Researcher: The binder covers a stretch of strands and the flanking loops on a ribosomal-protein-alanine acetyltransferase from Desulfurivibrio.

The target sequence is MKIFIRDLAAADLPAVAAMEADEPGGWSLEQWTAELARAGGWQLVALDSATGRVIGYMAGMAVGNEAEIFRLLVAPDCRRRGVATGLLRQLWKRLPGLGVTSCFLEVRAANRAALELYRQMGFEHCGLRPGYYHDPEDDAVVLARPVAKGPNMLNQGGSA

The starting binder is STAEKIKEALKESGVVTEEQYKELEKSIEELEKEGKNQALKYVLMDVIEVLSDPSLTDEEKYMKIKMHLHPALHGDN

Computed backbone of the complex, before any changes:
């Protein structure tokens, strides 16, 4: 599968909203419309190059030297095909230009699949917020990944 | 209440304009109305940390506080 990643645009919102409607706790069209207007925000979409189908997307925000990922979703039938990896790699190309040195996100402690994905993408445990989530009650694991130029930064996009 | 503590911290800081305050107040009240009291405790901690961060401009402080009030950080998504 060839994947093309670009900025999410208003024309993508019908497809994004359709995918969100199939997800528990999915964002509404109104929430996505507001997200596109967010000052400091960034939103990416992943497309199947052969069909033009939206197969994944992400949203987040950068302020100062920090970024936060608010949403990362991959179509269920496209999982384990490098879509999330591609979205994160594209984000990492942008973050240094925004002055960002660290990227954060929160995940339910019980969400083992998400925790493993982010661990494989180089995120590390940064903190814990006990009882943060409800229905059911769960902790939030705070994950962080540095956006830093180290000894192997000359080969960005390597093992991540 | 935790929501009142957050609002008071924002007012006393002088960081946000009156218009920005009204926007943030609405977001805080929405969280309180939805029963997100545990999330509001973490928002209070985050707001205090942001307001006291000397590396941030007032506009950056406002934007980070808006970020911490984002519904995605307090919902199951």
């Amino acid at each position: 599968m060839k994947i093309f990643i670009r900025d999410l645009a208003a024309a993508d919102l019908p497809a994004v909203a359709a995918m969100e409607a199939d997800e528990p706790g999915g964002w509404s069209l109104e929430q996505w419309t507001a997200e596109l207007a967010r000052a400091g925000g960034w939103q990416l979409v992943a497309l199947d190059s052969a069909t033009g189908r939206v197969i994944g997307y992400m949203a987040g925000m950068a302020v100062g030297n920090e970024a936060e990922i608010f949403r990362l979703l991959v179509a269920p039938d496209c999982r384990r095909r490098g879509v999330a990896t591609g979205l994160l790699r594209q984000l990492w190309k942008r973050l240094p230009g925004l002055g960002v040195t660290s990227c954060f996100l929160e995940v339910r402690a019980a969400n083992r699949a998400a925790l493993e994905l982010y661990r494989q993408m180089g995120f590390e445990h940064c903190g814990l917020r006990p009882g943060y989530y409800h229905d059911p009650e769960d902790d939030a694991v705070v994950l962080a990944r540095p956006v830093a130029k180290g000894p192997n930064m000359l080969n960005q996009g390597g093992s991540a | 209440s935790t929501a009142e503590k957050i609002k008071e911290a924002l007012k006393e800081s002088g960081v946000v304009t009156e218009e920005q305050y009204k926007e943030l107040e609405k977001s805080i009240e929405e969280l309180e109305k939805e029963g997100k009291n545990q999330a509001l405790k973490y928002v209070l901690m985050d707001v205090i940390e942001v307001l006291s961060d000397p590396s941030l401009t007032d506009e950056e402080k406002y934007m980070k506080i808006k970020m911490h009030l984002h519904p995605a950080l307090h919902g199951d998504n």

What meets what?

Modeller: The binder's third helix lies against target R129 through Y132, while its fourth crosses target V63, M61, E68, F70 and W27. Every structure and binding verdict here comes from computation, not experiment. Each mutant is compared with the reference, the best design so far.

Researcher: What does Y42V do? Binder Y42 rests against target R129 and Y132 and hydrogen-bonds to the P130 backbone.

Modeller: It is strongly disfavored by the calculation, and no reliable pose emerges. The lost contacts may matter in this design, as may valine's poor fit to helices.

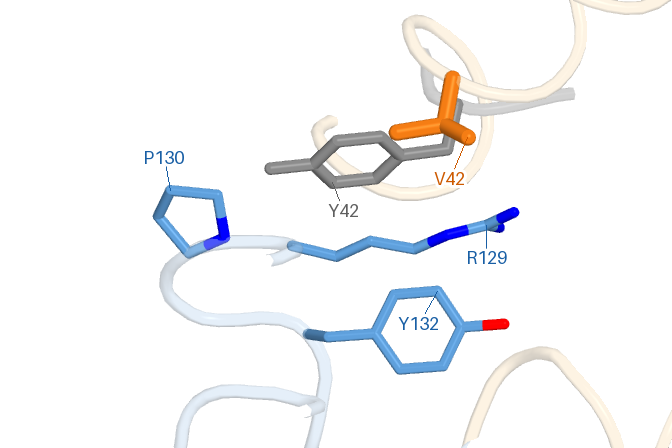
Y42V beside target R129, P130 and Y132, with the old side chain gray, the new one orange and target residues blue. Here and below, any dashes link polar atoms that lie close in one sampled model; the text counts only contacts that most of the models share.

Researcher: And M67N/L73F? Binder M67 touches target M61, E68 and F70; L73 touches the latter pair and bonds to Y132 through its backbone.

Modeller: The predicted effect is strongly negative, with the placement uncertain. Polar asparagine may suit that largely greasy patch poorly, but either edit could be responsible.

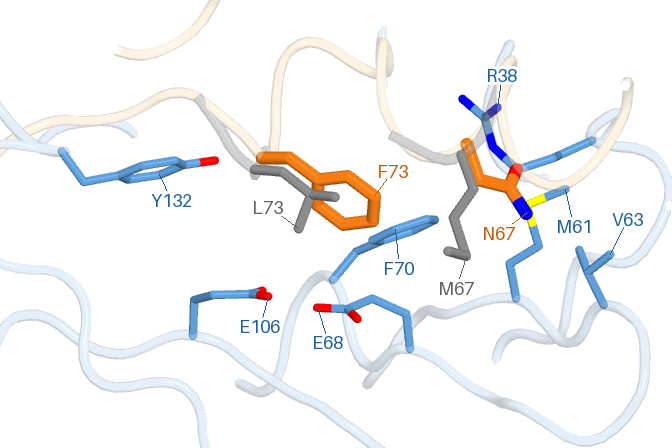
M67N/L73F laid onto the earlier pose, near target M61, E68, F70 and Y132.

Researcher: What about K64V/L73Y? This changes L73 again, along with binder K64, which touches target V63 and forms a salt bridge with E66.

Modeller: The pair is computed to be unfavorable and gives no dependable pose. Lost charge or added bulk could explain it.

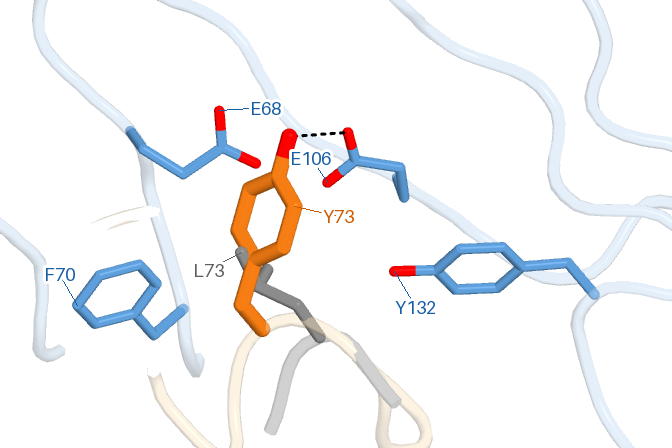
L73Y near target E68, F70, E106 and Y132.

Researcher: Suppose that same lysine changes alone, as K64P?

Modeller: That is predicted to be damaging, again without a trustworthy pose. Proline removes the charge and probably distorts the fourth helix.

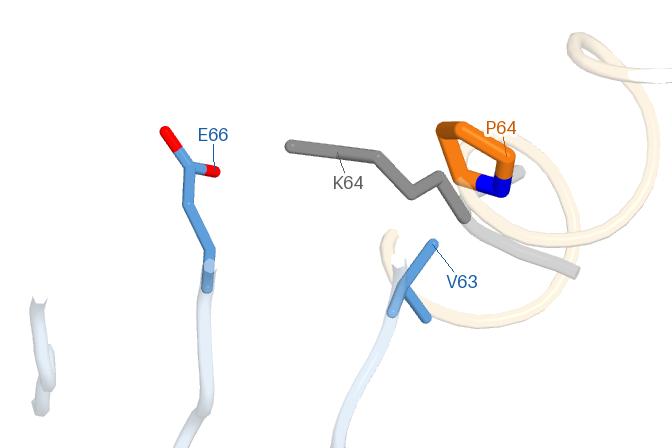
K64P beside target V63 and E66.

Researcher: How about Y42F/D46N? Binder Y42 bonds to the target P130 backbone, and D46 pairs with target R129.

Modeller: The calculation disfavors it. F42 still meets target R129 and Y132 but lacks the hydrogen bond, N46 only grazes R129, and binder D76 stops resting against target R108. The lost polar links are likely causes, though their shares are unknown.

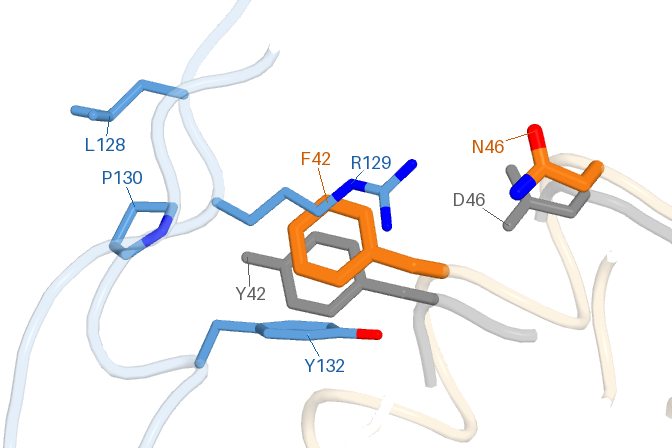
Y42F/D46N near target L128, R129, P130 and Y132.

Researcher: Take K64E/A72Q. Binder K64 pairs with target E66, and A72 sits against target W27 and F70.

Modeller: The predicted effect is negative. E64 keeps touching target V63 but probably repels E66. Q72 meets target Y132 instead, and binder L73 loses its contacts. Despite gains at binder H74 and D76, either edit could do the harm.

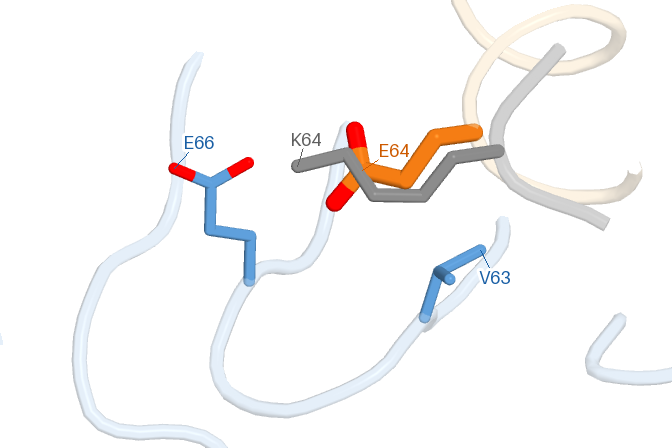
K64E beside target V63 and E66.

Researcher: What of A72N/N77K? Besides that alanine, it replaces binder N77, which only brushes target F70 and R71.

Modeller: It is predicted to be tolerated, with no real change. Neither new residue holds a lasting contact. Binder L73 loses its bond to target Y132 while binder A39 gains contact there, perhaps compensating.

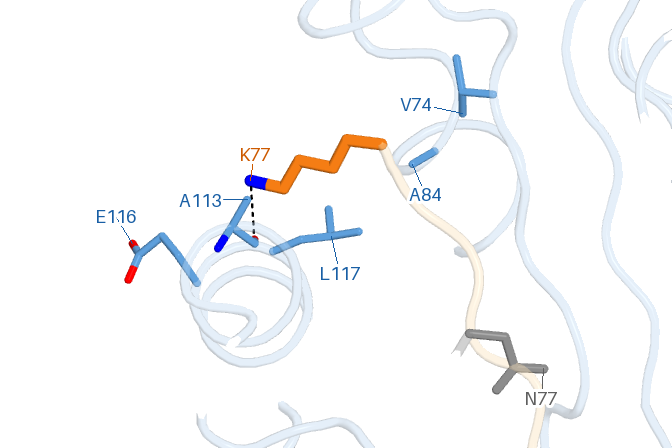
N77K with the old binder laid onto the new pose, and target V74, A84, A113, E116 and L117 drawn.

Researcher: And Y42D, replacing the tyrosine against target R129, P130 and Y132?

Modeller: It is computed to be highly unfavorable, with no reliable pose. The nearby arginine evidently doesn't rescue aspartate, which lacks the ring and tends to destabilize helices.

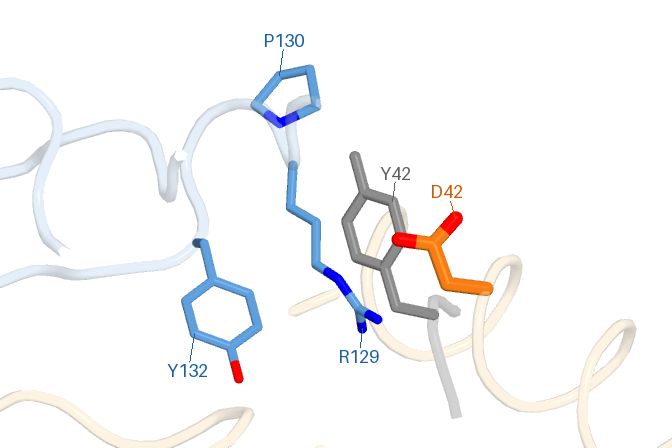
Y42D beside target R129, P130 and Y132.

Researcher: What does P71K do? Binder P71, in the fourth helix, has no lasting target contact.

Modeller: It is strongly favored by the calculation and becomes the reference. K71 lies against target F70 and forms salt bridges with E68 and E106. Binder A39 and A72 gain links to target Y132, though binder H70 loses its bond to E35, and A72 and L73 shed some packing. Lysine probably satisfies an acidic patch, and removing proline may also ease the helix.

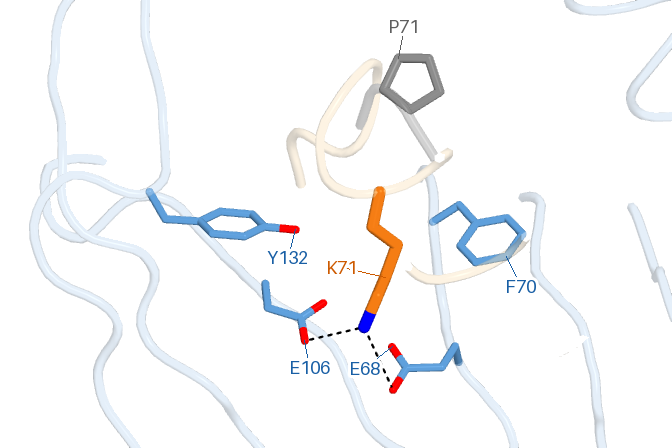
P71K near target E68, F70, E106 and Y132, with the old binder laid onto the new pose.

Researcher: How about H70F? Binder H70 touches target W27, R38 and F70, hydrogen-bonding to R38.

Modeller: It is predicted to be advantageous and is carried forward. Phenylalanine keeps those neighbors without the hydrogen bond, suggesting that this aromatic patch prefers a nonpolar ring. Binder N77 also trades bonds to target I69 and Y118 for bonds to the F70 and R108 backbones.

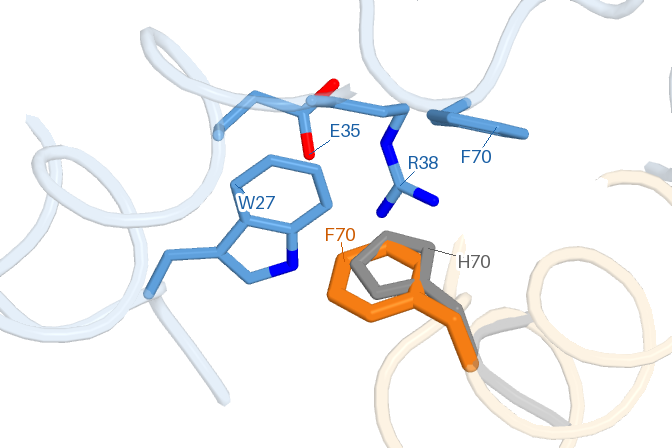
H70F among target W27, E35, R38 and F70.

Researcher: And Q38Y/K64Y? Binder Q38 touches target G131 and bonds to the P130 backbone; K64 still pairs with target E66.

Modeller: The calculation disfavors this mutant. Y38 keeps only the G131 contact, while Y64 hydrogen-bonds to target E66 and the V63 backbone. Those bonds may not repay the lost salt bridge and P130 bond, but the edits can't be separated.

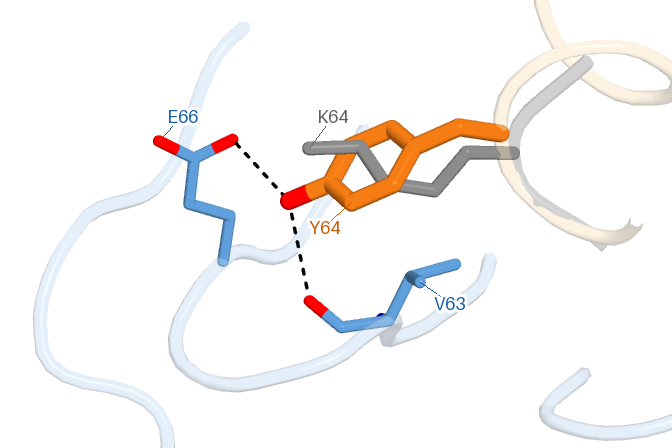
K64Y beside target V63 and E66.

Researcher: What about K66E/N77Q? Binder K66 has no persistent contact, and N77 bonds to the backbones of target F70, E106 and R108.

Modeller: The predicted effect is positive, so both edits join the reference. Binder E66 forms a salt bridge with target R38. Q77 keeps the E106 and R108 bonds, drops the F70 bond and touches V107. Binder F70 leaves target R38, and binder D76 loses a bond to target R71. Charge matching and longer reach may each help, but neither is isolated.

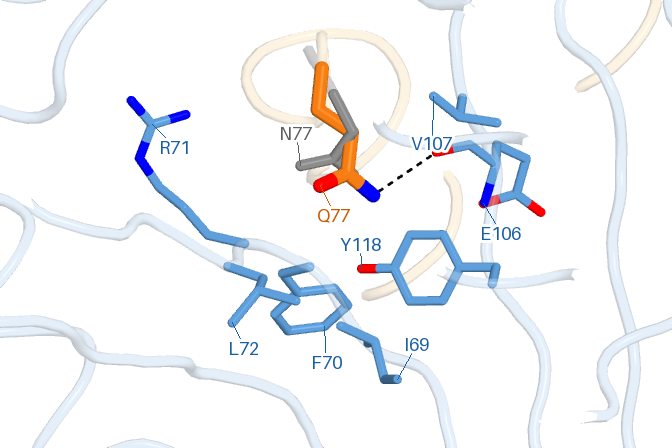
N77Q near target I69, F70, R71, E106, V107 and Y118.

Researcher: Take G75Y. Binder G75, in the tail loop, only skims target F70, E106 and Y133.

Modeller: It is computed to be unfavorable. Y75 touches target F70 and bonds to the I69 backbone, but binder K71 no longer rests against target E106. The ring may disturb that lysine, or the tail may need glycine's flexibility.

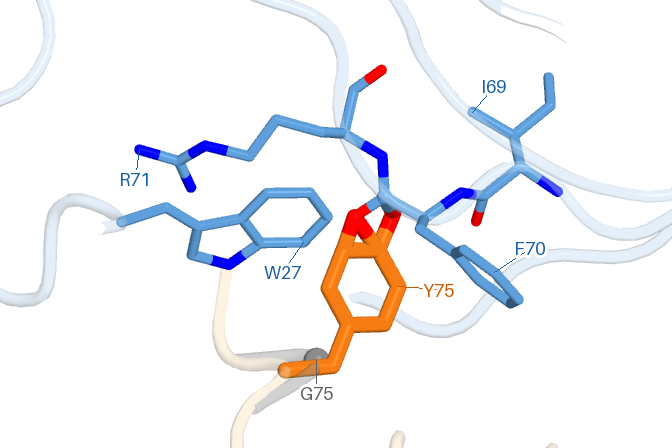
G75Y near target W27, I69, F70 and R71.

Researcher: And Y42A? The tyrosine now lies against target R129, P130 and Y132, still bonded to the P130 backbone.

Modeller: It is predicted to be tolerated, about level with the reference, which stays. A42 touches only target Y132, as binder A72 now does too. Binder Q38 loses its P130 bond, and K71 nears the like-charged target R129. The contacts don't explain the tolerance. Alanine suits helices better than valine or aspartate, and the earlier gains may make the ring dispensable.

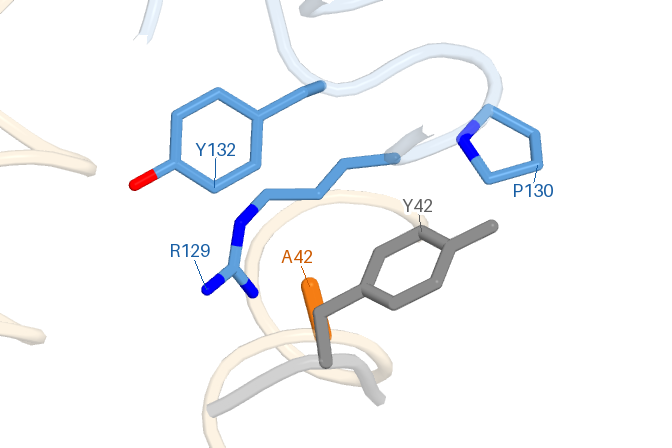
Y42A beside target R129, P130 and Y132.

Researcher: What does A39F do? Binder A39, in the third helix, sits against target Y132.

Modeller: It is predicted to be damaging. F39 also reaches target Y133 and H134, but binder Y42 loses its packing with P130, and A72 its bond to Y132. The ring probably shifts the binder's fit against this loop.

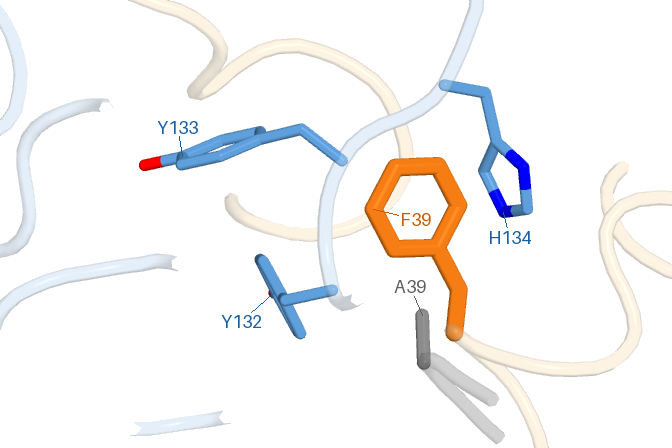
A39F beside target Y132, Y133 and H134.

Researcher: How about K36N? Binder K36, in a loop, touches target H134.

Modeller: The predicted effect is neutral, so it isn't kept. N36 retains that contact and bonds to the target Y132 backbone. Such a bond at the rim may merely replace one with water.

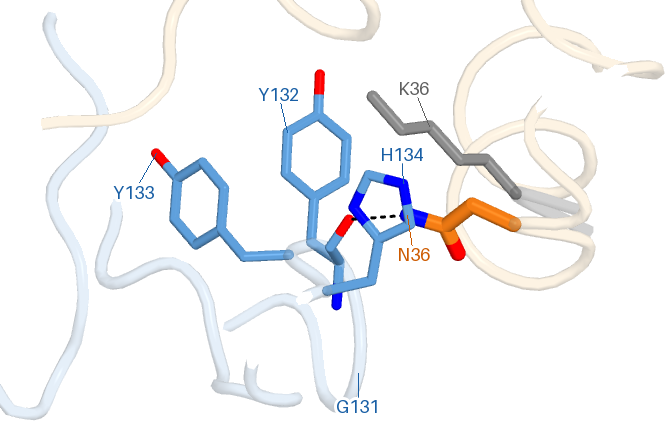
K36N near target G131, Y132, Y133 and H134.

Researcher: And E60Q/A72S? Binder E60 touches target V63, and the A72 backbone bonds to target Y132.

Modeller: The calculation finds little difference, and the reference stands. Both contacts persist, and S72 adds a side-chain bond to Y132. These conservative edits seem to preserve the fit without improving it.

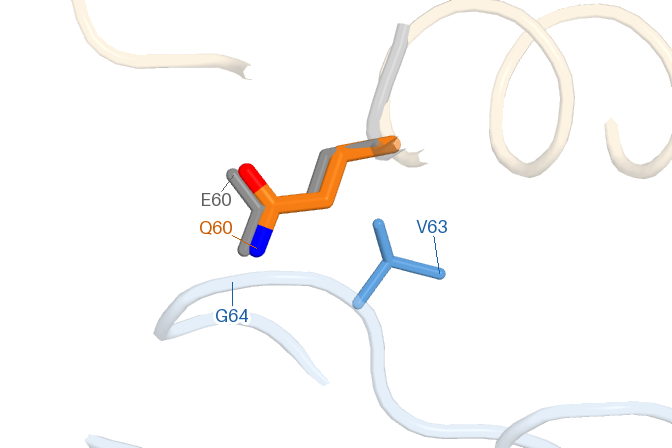
E60Q beside target V63 and G64.

Researcher: Which design is best overall?

Modeller: The one carrying K66E/H70F/P71K/N77Q. It is strongly favored over the start by the calculation, and its interface is predicted with confidence.

Its sequence is STAEKIKEALKESGVVTEEQYKELEKSIEELEKEGKNQALKYVLMDVIEVLSDPSLTDEEKYMKIEMHLFKALHGDQ

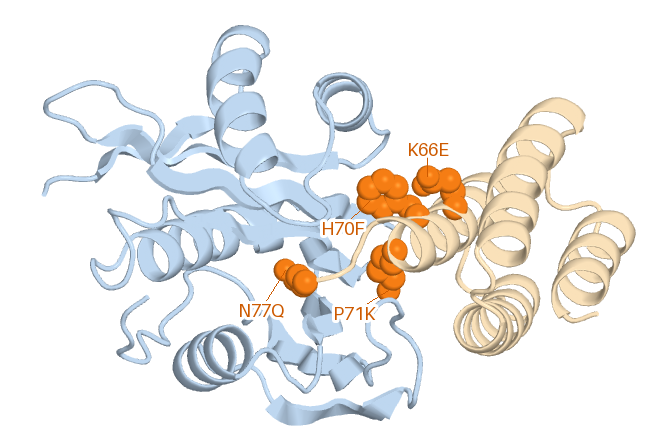
The final complex, target pale blue and binder pale orange, with side chains that differ from the start as orange spheres.

Researcher: What does this target want from a binder?

Modeller: The predictions favor a fourth helix that matches the target's charges and covers its nonpolar patches. The clearest preferences are lysine at binder 71, facing target E68 and E106, and phenylalanine at binder 70, against target W27 and F70. Binder E66, opposite target R38, and Q77, along target E106 to R108, are favored as a pair.

Binder M63 and M67 supply nonpolar contact around target M61, while binder K64, D46 and D76 pair with target E66, R129 and R108, respectively. Those roles rest mainly on modelled contacts, as no mutant cleanly isolates them.

The predictions argue against proline at binder 64 or 71 and bulky rings at 39 or 75. At binder 42, tyrosine serves and alanine is tolerated in the improved design, whereas valine and aspartate are strongly disfavored in the starting one. Extra contacts alone bring no assured predicted gain, especially when they displace existing ones.